A binder to the ArnR1-like winged helix-turn-helix domain-containing protein of a Deltaproteobacteria bacterium faces a site of mixed chemistry. Methionine, phenylalanine and small aliphatic side chains on its helices and strands lie among acidic groups, so covering the oily surface risks stripping water from carboxylates that then need other partners.

The target sequence is: MGTDIHAARRGLLKFIAKQGGSIPMRELHTHSLVFYQAGHQAFSQIMEGLVADALVAFDEGVFLLTDKGRAALDREEGEER

The starting design is an antibody Fv: VH: QVQLQHSGGGLEQPGGSLRISCAASGFTVRDYAMSWVRQAPGKGLQWVSTIRVIAGRTHYADSVRGRFTVSRDTSKNMVYLQMNSLRVEDTALYYCVKHQFPREFWGQGTLVTVSS VL: DIQMTQSPATLSVSPGETVTLSCRASQSVDDRLAWYRHKAGQAPMILVSGLFGRLSGAPARFSGSGYGTEFTLTITSLQSEDFAVYYCLQFGQYPYTFGQGTKVEVK

Structure prediction before any mutation:
């Protein structure tokens, strides 16, 4: 019954893309909690990792999908085919 | 490993100019907001400037706006602070800061002294 | 600009004590408030962000509280490395501004 961190990480990255590449942190945090049961601690760890990998940028309370993050999503979709 | 190496500090005259630098390793400077924070002798911390990720937008403390310019050079992986029209009150230890949400990484600082 | 006022200016305490530091903003910054510890001879260390509480790299003895204009940092069971200067920073609007600092010193 624990949070599947890998599924949540992939899901949050995809959701940022779905929102046009930009989302306020509070909205993403709410999505994380509702859809992945990833509360404050898990959400912070996931987003810290995405930012450290340069897949996501954080600027003035907004998470932004980077070119590297978009490329990572495109590669994953290609491999699933 | 994130490393922020300072250079360019030193002694200048009031009205002079100086560029201080922050060399980054272990990450690409373009991917993170970067800030300069300073501490004058015997004083507290003062935020000086930030260069944002998106569009490289820049922001400045009132006391330095129009005199200081923050910039980055992605090819050299450097952050710069160009300080013009220096004043004695600009004397401080200047820190380069990488913002890696939710964490920050701080350099050890470079000393700028402005005196006649 | 938003002024940040910290109190007390100096706090003399013994190791093992629990202390509370205060920070007041001249106008609301919502939860956009961070606390830093600055030990002599070292770079400042961020401890608490209002958005996510205690950061993963900060010791568990640090906790932050507040919203709007009134904020506190609580340090339980002070350790030797906690005798330092503490700053609050508002990042709700530019220009970002630090408080003047609270010095926590050994009694």

Every structure and every effect on binding described here comes from computation, and none from experiment. Numbering runs sequentially along each chain, with no antibody scheme. Binder residues are marked VH or VL, and unmarked residues are the target's. Each mutant is built on and compared with the template, meaning the best design up to that point.

The first mutant changes VH Phe101 to Ile in CDR-H3, where the ring rests among Met25, Met47, Phe58 and Phe63. This variant is predicted to bind the target far worse, and the starting design remains the template. The mutant cannot be placed reliably, so its contacts are unknown. A short, branched side chain probably cannot fill the space that a flat ring occupies between these methionines and aromatics.

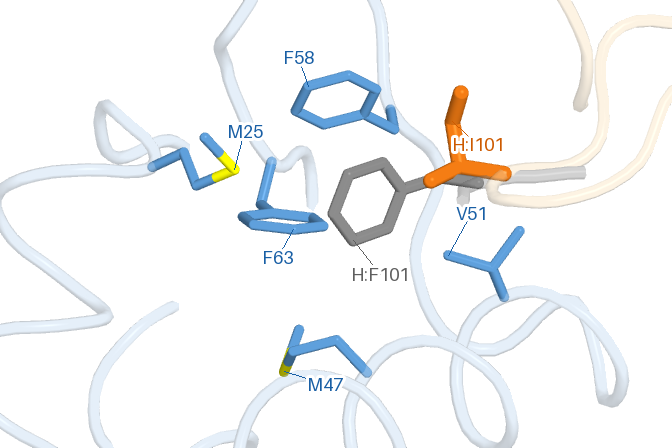
VH Phe101 to Ile, with the old side chain in gray, the new one in orange, and target residues Met25, Met47, Val51, Phe58 and Phe63 in blue. Dashes in these pictures mark polar contacts in a single prediction; only those that persist from model to model count as bonds in the text.

In CDR-H2, VH Ile54 to Val shortens a side chain that touches Leu64 on a target strand. In a word, the predicted binding is better, and this mutant becomes the template. The valine lies against Asp59 instead and makes a backbone hydrogen bond with it. Losing a carbon may let the loop settle more comfortably along that strand.

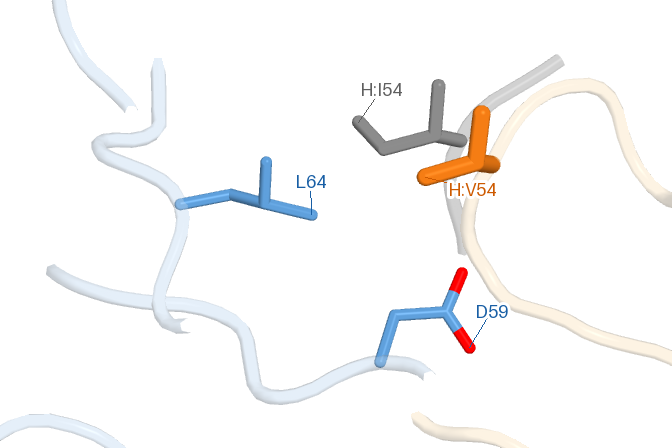
VH Ile54 to Val, shown with Asp59 and Leu64.

VH Pro102 to Leu replaces a CDR-H3 residue that leans on the helical Glu48. Bearing this mutation, the binder is expected to bind more strongly, and the leucine is carried forward. It touches both Ser44 and Glu48 and forms a backbone hydrogen bond to the latter. VH Gln100 also gains a hydrogen bond to Glu48 and VH Phe101 comes into contact with it, although VH Arg103 loses its salt bridge there. Proline has no amide hydrogen and restricts the backbone, so leucine plausibly helps the loop arrange its donors around the carboxylate.

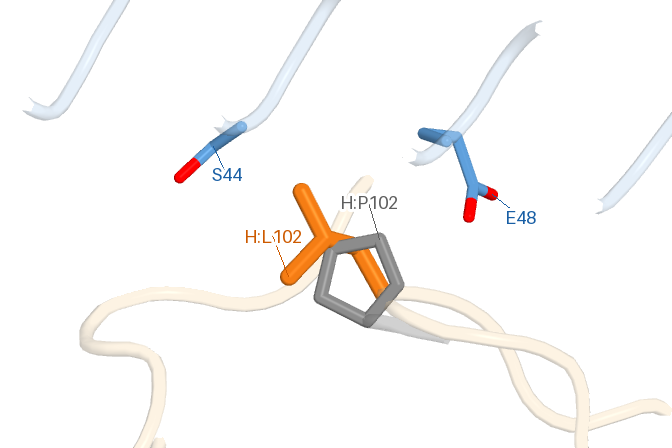
VH Pro102 to Leu, beside Ser44 and Glu48.

The next mutant combines VH Val54 to Ile with VH Leu102 to Gly. The valine has a backbone hydrogen bond to Asp59, and the leucine holds its contacts with Ser44 and Glu48. Following these mutations, the modelled complex is far less stable, and neither is kept. The isoleucine retains the Asp59 bond and returns to Leu64, but the glycine makes no lasting contact, and VH Gln100 lets go of Glu48. Glycine may leave CDR-H3 too flexible to use its amide hydrogen, though the two mutations are not separated here.

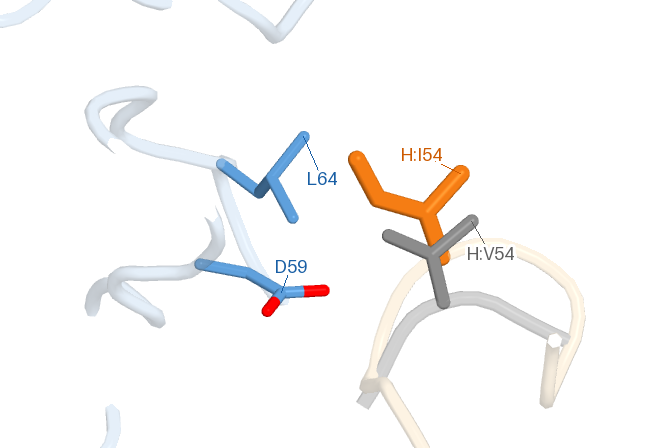
VH Val54 to Ile, shown with Asp59 and Leu64.

VH Tyr32 to Leu is paired with VL Phe52 to His. The tyrosine, in CDR-H1, rests on Val51 and hydrogen-bonds to the backbone of Val51 and Ala52. The phenylalanine, in CDR-L2, touches Met25 and Phe58 and has a backbone hydrogen bond with His40. Predicted binding is far worse than that of the template, which stands. The leucine finds no stable partner, the histidine only grazes Phe58, and VH Gln100 loses Glu48 and Ala52. Either replacement could be responsible, since each gives up both packing and hydrogen bonding.

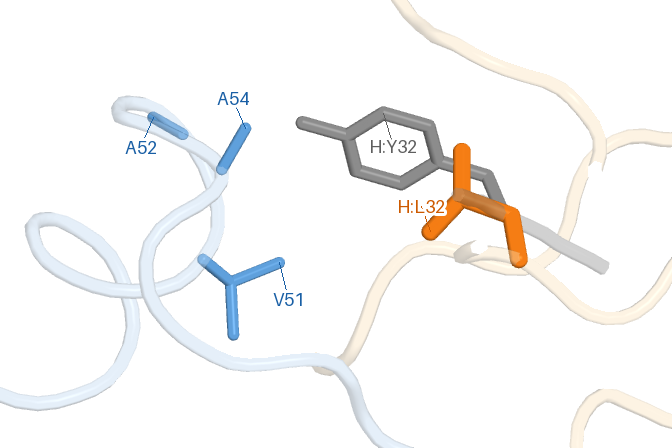
VH Tyr32 to Leu, near Val51, Ala52 and Ala54.

Another pair is VH Ala33 to Ser and VL Leu51 to Ala. The CDR-H1 alanine just brushes Asp59, while the CDR-L2 leucine sits against Met25. This variant is predicted to bind better, and both mutations enter the template. The new residues themselves do little: the serine still only brushes Asp59, and the alanine scarcely reaches His40. Elsewhere, VH Arg103 gains packing and a backbone hydrogen bond with Glu48, and VH Gln100 meets Val51. The losses include the salt bridge from VH Arg52 to Glu60 and the contact of VH Leu102 with Ser44. Less bulk in CDR-L2 may let the Fv reseat itself, but the contacts do not clearly explain the gain or assign it to either mutation.

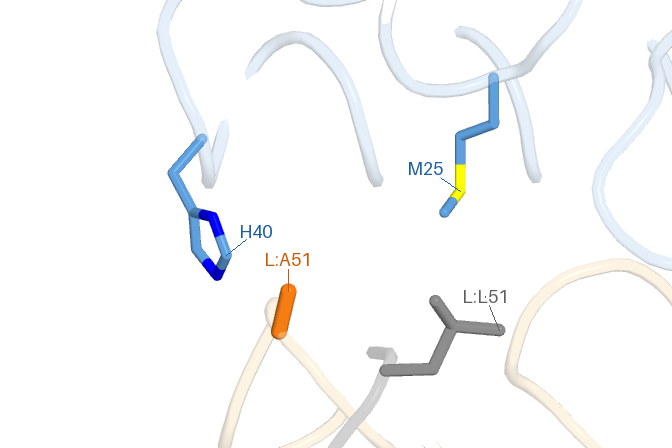
VL Leu51 to Ala, shown with Met25 and His40.

VH Arg103 to Lys keeps the positive charge of a CDR-H3 residue that now lies against Glu48 and shares a backbone hydrogen bond with it. Put briefly, the prediction is far worse, so the arginine stays. Lysine forms a salt bridge with Glu48, yet the backbone bond disappears, as do the hydrogen bonds from VH Gln100 and VH Phe101 to the same glutamate. The ion pair seems a poor exchange for the network that the loop holds with arginine in place.

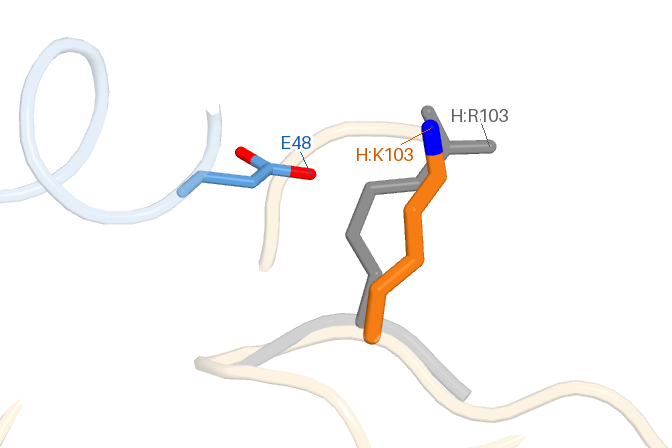
VH Arg103 to Lys, next to Glu48.

VH Tyr32 to Arg comes together with VL Tyr94 to Val. The first tyrosine engages Val51 and Ala52, and the second, in CDR-L3, both touches and hydrogen-bonds to Glu60 in a target loop. With these mutations, the binder is computed to bind much less strongly, and the template is unchanged. Arginine keeps a hydrogen bond to the Val51 backbone but lacks the ring's packing and the Ala52 bond. Valine makes no steady contact, and VH Gln100 loses its hydrogen bond to Glu48. The loss of either phenol could plausibly account for the drop.

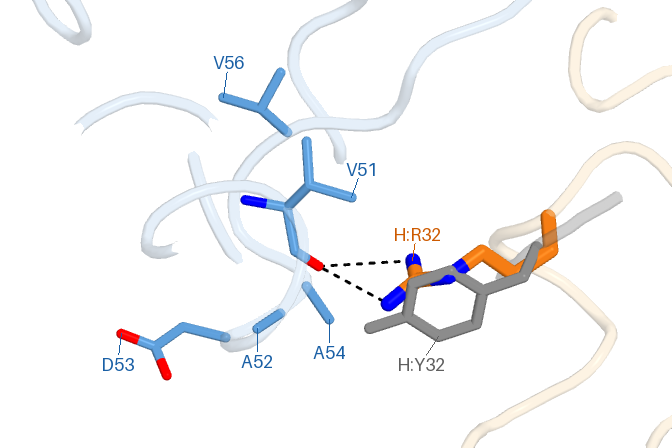
VH Tyr32 to Arg, with Val51, Ala52, Asp53, Ala54 and Val56.

The next mutant carries VH Asp31 to Glu and VL Phe52 to Arg. The CDR-H1 aspartate touches Ala54. In this template the phenylalanine lies against Met25, His40 and Phe43, keeping its backbone bond with His40. After these changes, the complex is predicted to be less stable, and both are dropped. Glutamate preserves the Ala54 contact, whereas arginine has no settled contact with the target. Suspicion falls on the missing ring, since a flexible cation is a poor match for that largely nonpolar patch, but the glutamate may contribute.

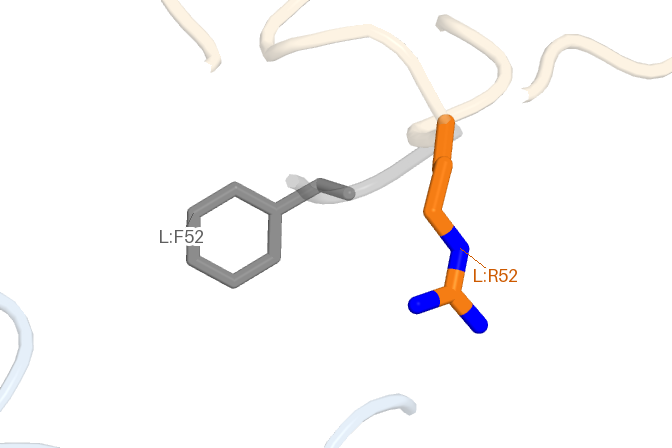
VL Phe52 to Arg, with the old binder laid onto the new pose.

VH Val53 to Glu alters a CDR-H2 residue that packs against Ala57 and Asp59. Computed binding is far below that of the template, which keeps its valine. No trustworthy model of this complex emerges. A likely reason is that the new carboxylate would be partly buried beside Asp59, paying for both lost water and charge repulsion.

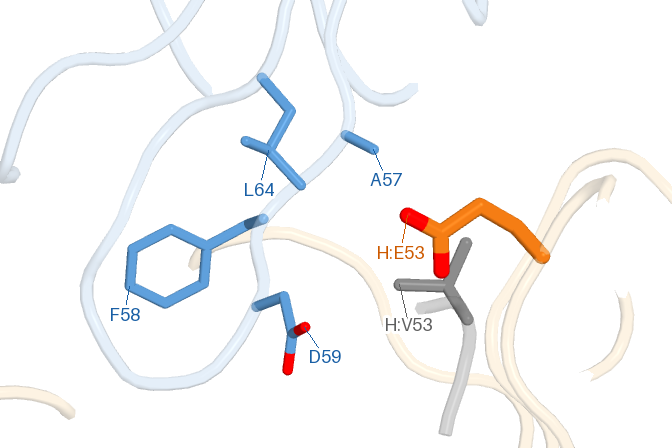
VH Val53 to Glu, with Ala57, Phe58, Asp59 and Leu64.

VH Tyr32 to Ile, made alone, replaces the phenol that touches Val51 and bonds to the Val51 and Ala52 backbone. The variant is expected to bind far worse and is set aside. Isoleucine makes no persistent contact, and VH Gln100 loses its Glu48 hydrogen bond and its contact with Ala52. New interactions appear, including a salt bridge from VH Arg30 to Asp67, but apparently cannot make up for the tyrosine's reach and hydroxyl.

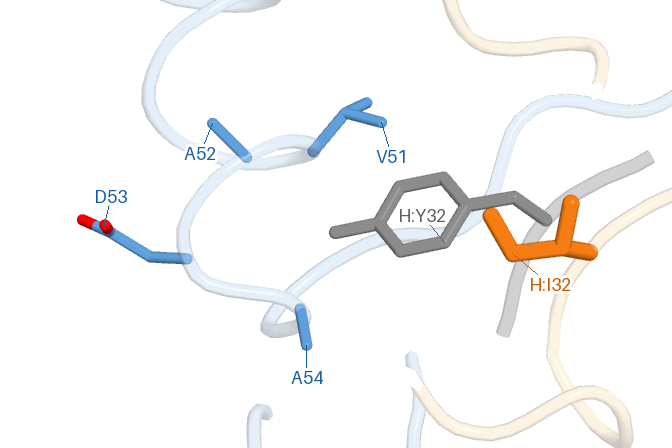
VH Tyr32 to Ile, with Val51, Ala52, Asp53 and Ala54.

VH Tyr32 to Leu, now without a second mutation, puts a differently branched side chain at the same contact with Val51 and Ala52. In short, predicted binding is far worse, and the tyrosine remains. Leucine also fails to engage the target, while VH Asp31 leaves Ala54 and VH Gln100 loses its bond to Glu48. Taken with the isoleucine result, this suggests that hydrophobicity alone is insufficient where the helix backbone offers hydrogen-bond partners.

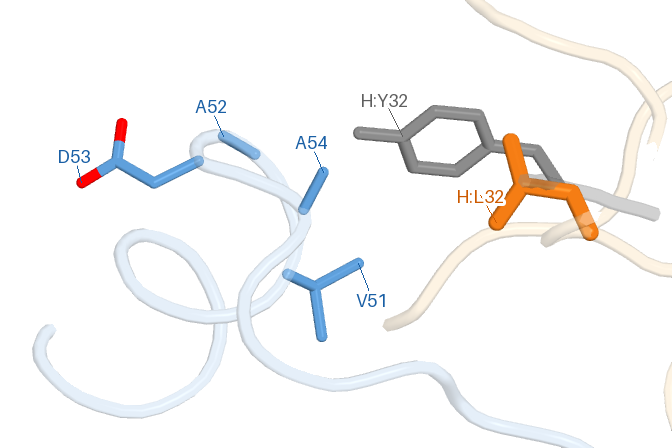
VH Tyr32 to Leu, with Val51, Ala52, Asp53 and Ala54.

VL Phe52 to Lys changes only the ring that meets Met25, His40 and Phe43. Carrying the lysine, the binder is modelled to bind less strongly, so the template holds. Like arginine before it, lysine finds no lasting contact, and VH Arg103 loses its backbone bond to Glu48. This single mutation supports the inference that the patch prefers an aromatic face to a charged chain.

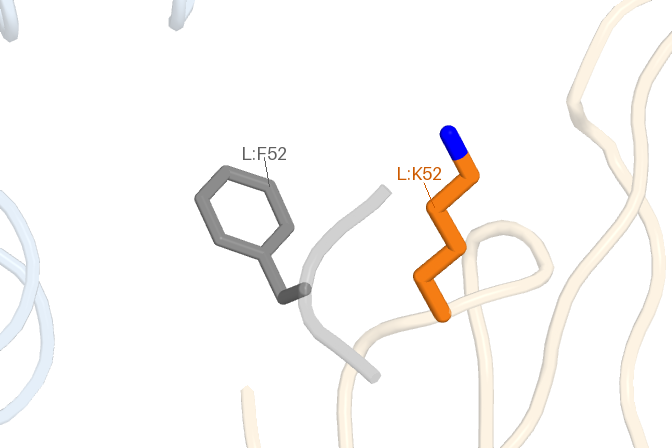
VL Phe52 to Lys, with the old binder superimposed on the new pose.

VL Phe52 to Trp and VL Tyr94 to Trp enlarge two rings, the first against Met25, His40 and Phe43 and the second against Glu60. Following these mutations, the predicted complex is about equally stable, and the template is retained. VL Trp52 keeps those packing partners, adds His29, and hydrogen-bonds to Ser44 in place of His40. VL Trp94 still touches Glu60 but no longer bonds to it, and VH Gln100 loses its hydrogen bond to Glu48. Both sites appear to have room for a large aromatic, with gains and losses perhaps cancelling.

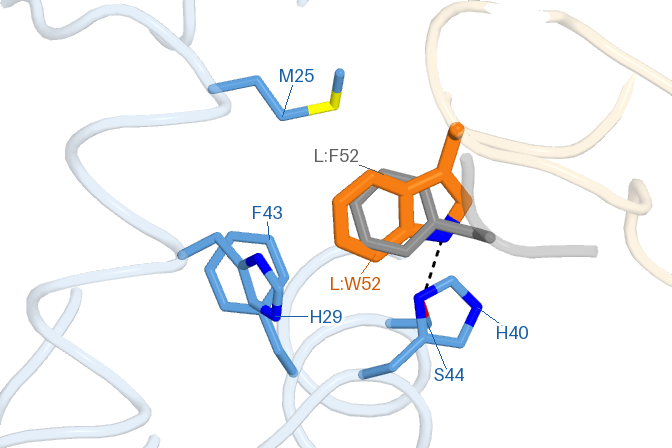
VL Phe52 to Trp, among Met25, His29, His40, Phe43 and Ser44.

VH Leu102 to Pro restores the starting residue at a position whose contact is now a backbone hydrogen bond to Glu48. Expected binding is far worse than that of the template, and leucine is kept. Proline touches Glu48 but cannot donate that bond, and VH Gln100 and VH Phe101 lose their hydrogen bonds to it too. This agrees with the earlier suggestion that the position matters largely through the backbone of CDR-H3.

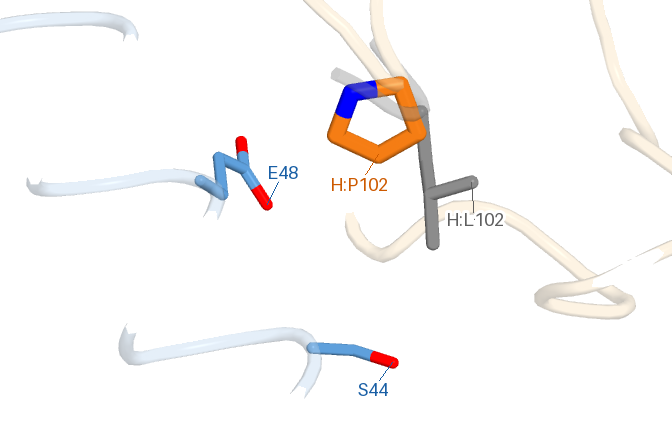
VH Leu102 to Pro, beside Ser44 and Glu48.

VH Val53 to Leu is combined with VL Ala51 to Leu. The valine lies on Ala57 and Asp59, and the alanine hardly touches His40. This variant is predicted to bind far worse, and neither mutation is adopted. VH Leu53 keeps Ala57 but loses Asp59, while VL Leu51 regains Met25. VL Phe52 trades Phe43 for Phe58, and VH Phe101 and VH Arg103 lose their backbone bonds to Glu48. Extra bulk at one or both positions probably shifts how the Fv sits.

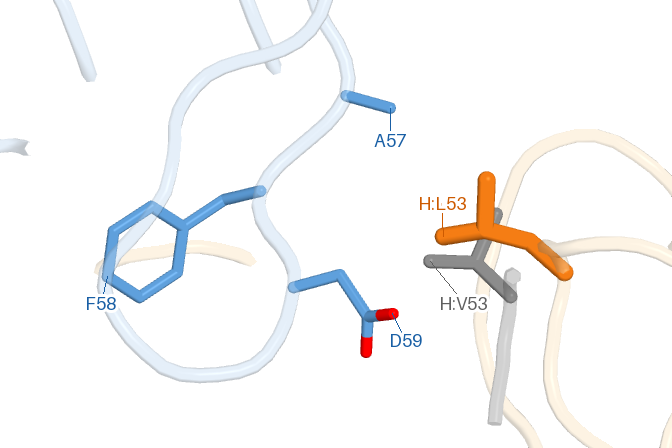
VH Val53 to Leu, with Ala57, Phe58 and Asp59.

The best design overall carries VH Ala33 to Ser, VH Ile54 to Val, VH Pro102 to Leu and VL Leu51 to Ala. It is predicted to bind far better than the starting Fv, and its interface is modelled with confidence.

Its sequence is: VH: QVQLQHSGGGLEQPGGSLRISCAASGFTVRDYSMSWVRQAPGKGLQWVSTIRVVAGRTHYADSVRGRFTVSRDTSKNMVYLQMNSLRVEDTALYYCVKHQFLREFWGQGTLVTVSS VL: DIQMTQSPATLSVSPGETVTLSCRASQSVDDRLAWYRHKAGQAPMILVSGAFGRLSGAPARFSGSGYGTEFTLTITSLQSEDFAVYYCLQFGQYPYTFGQGTKVEVK

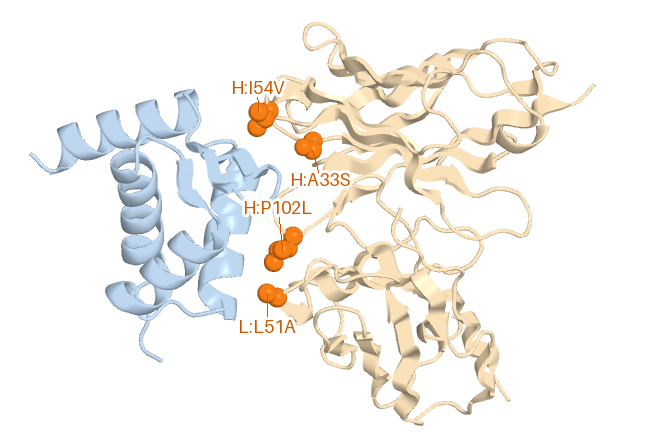
The whole final complex, with the target in pale blue, the binder in pale orange, and side chains that differ from the start as orange spheres.

The predictions favor aromatic rings on this target's nonpolar surface. VH Phe101 fills the cluster of Met25, Met47, Phe58 and Phe63, and VH Tyr32 combines packing with hydrogen bonds to the Val51 and Ala52 backbone. VL Phe52 covers Met25, His40 and Phe43, with tryptophan tolerated when introduced together with VL Trp94. Around Glu48, they favor a hydrogen-bond network from the VH Gln100 side chain and the backbone contacts of VH Phe101, VH Leu102 and VH Arg103. The other acids are met by VH Arg52, which pairs with Asp59, and by VL Tyr94 and VL Tyr96, which bond to Glu60. Compact residues are preferred nearby: valine at VH 53 and VH 54 and, on evidence from paired mutations only, alanine at VL 51.

The predictions disfavor aliphatic replacements for VH Tyr32 or VH Phe101, a cation at VL 52, an acid at VH 53, and proline or probably glycine at VH 102. They also warn against gaining a salt bridge at the expense of the hydrogen bonds around Glu48, as lysine does at VH 103.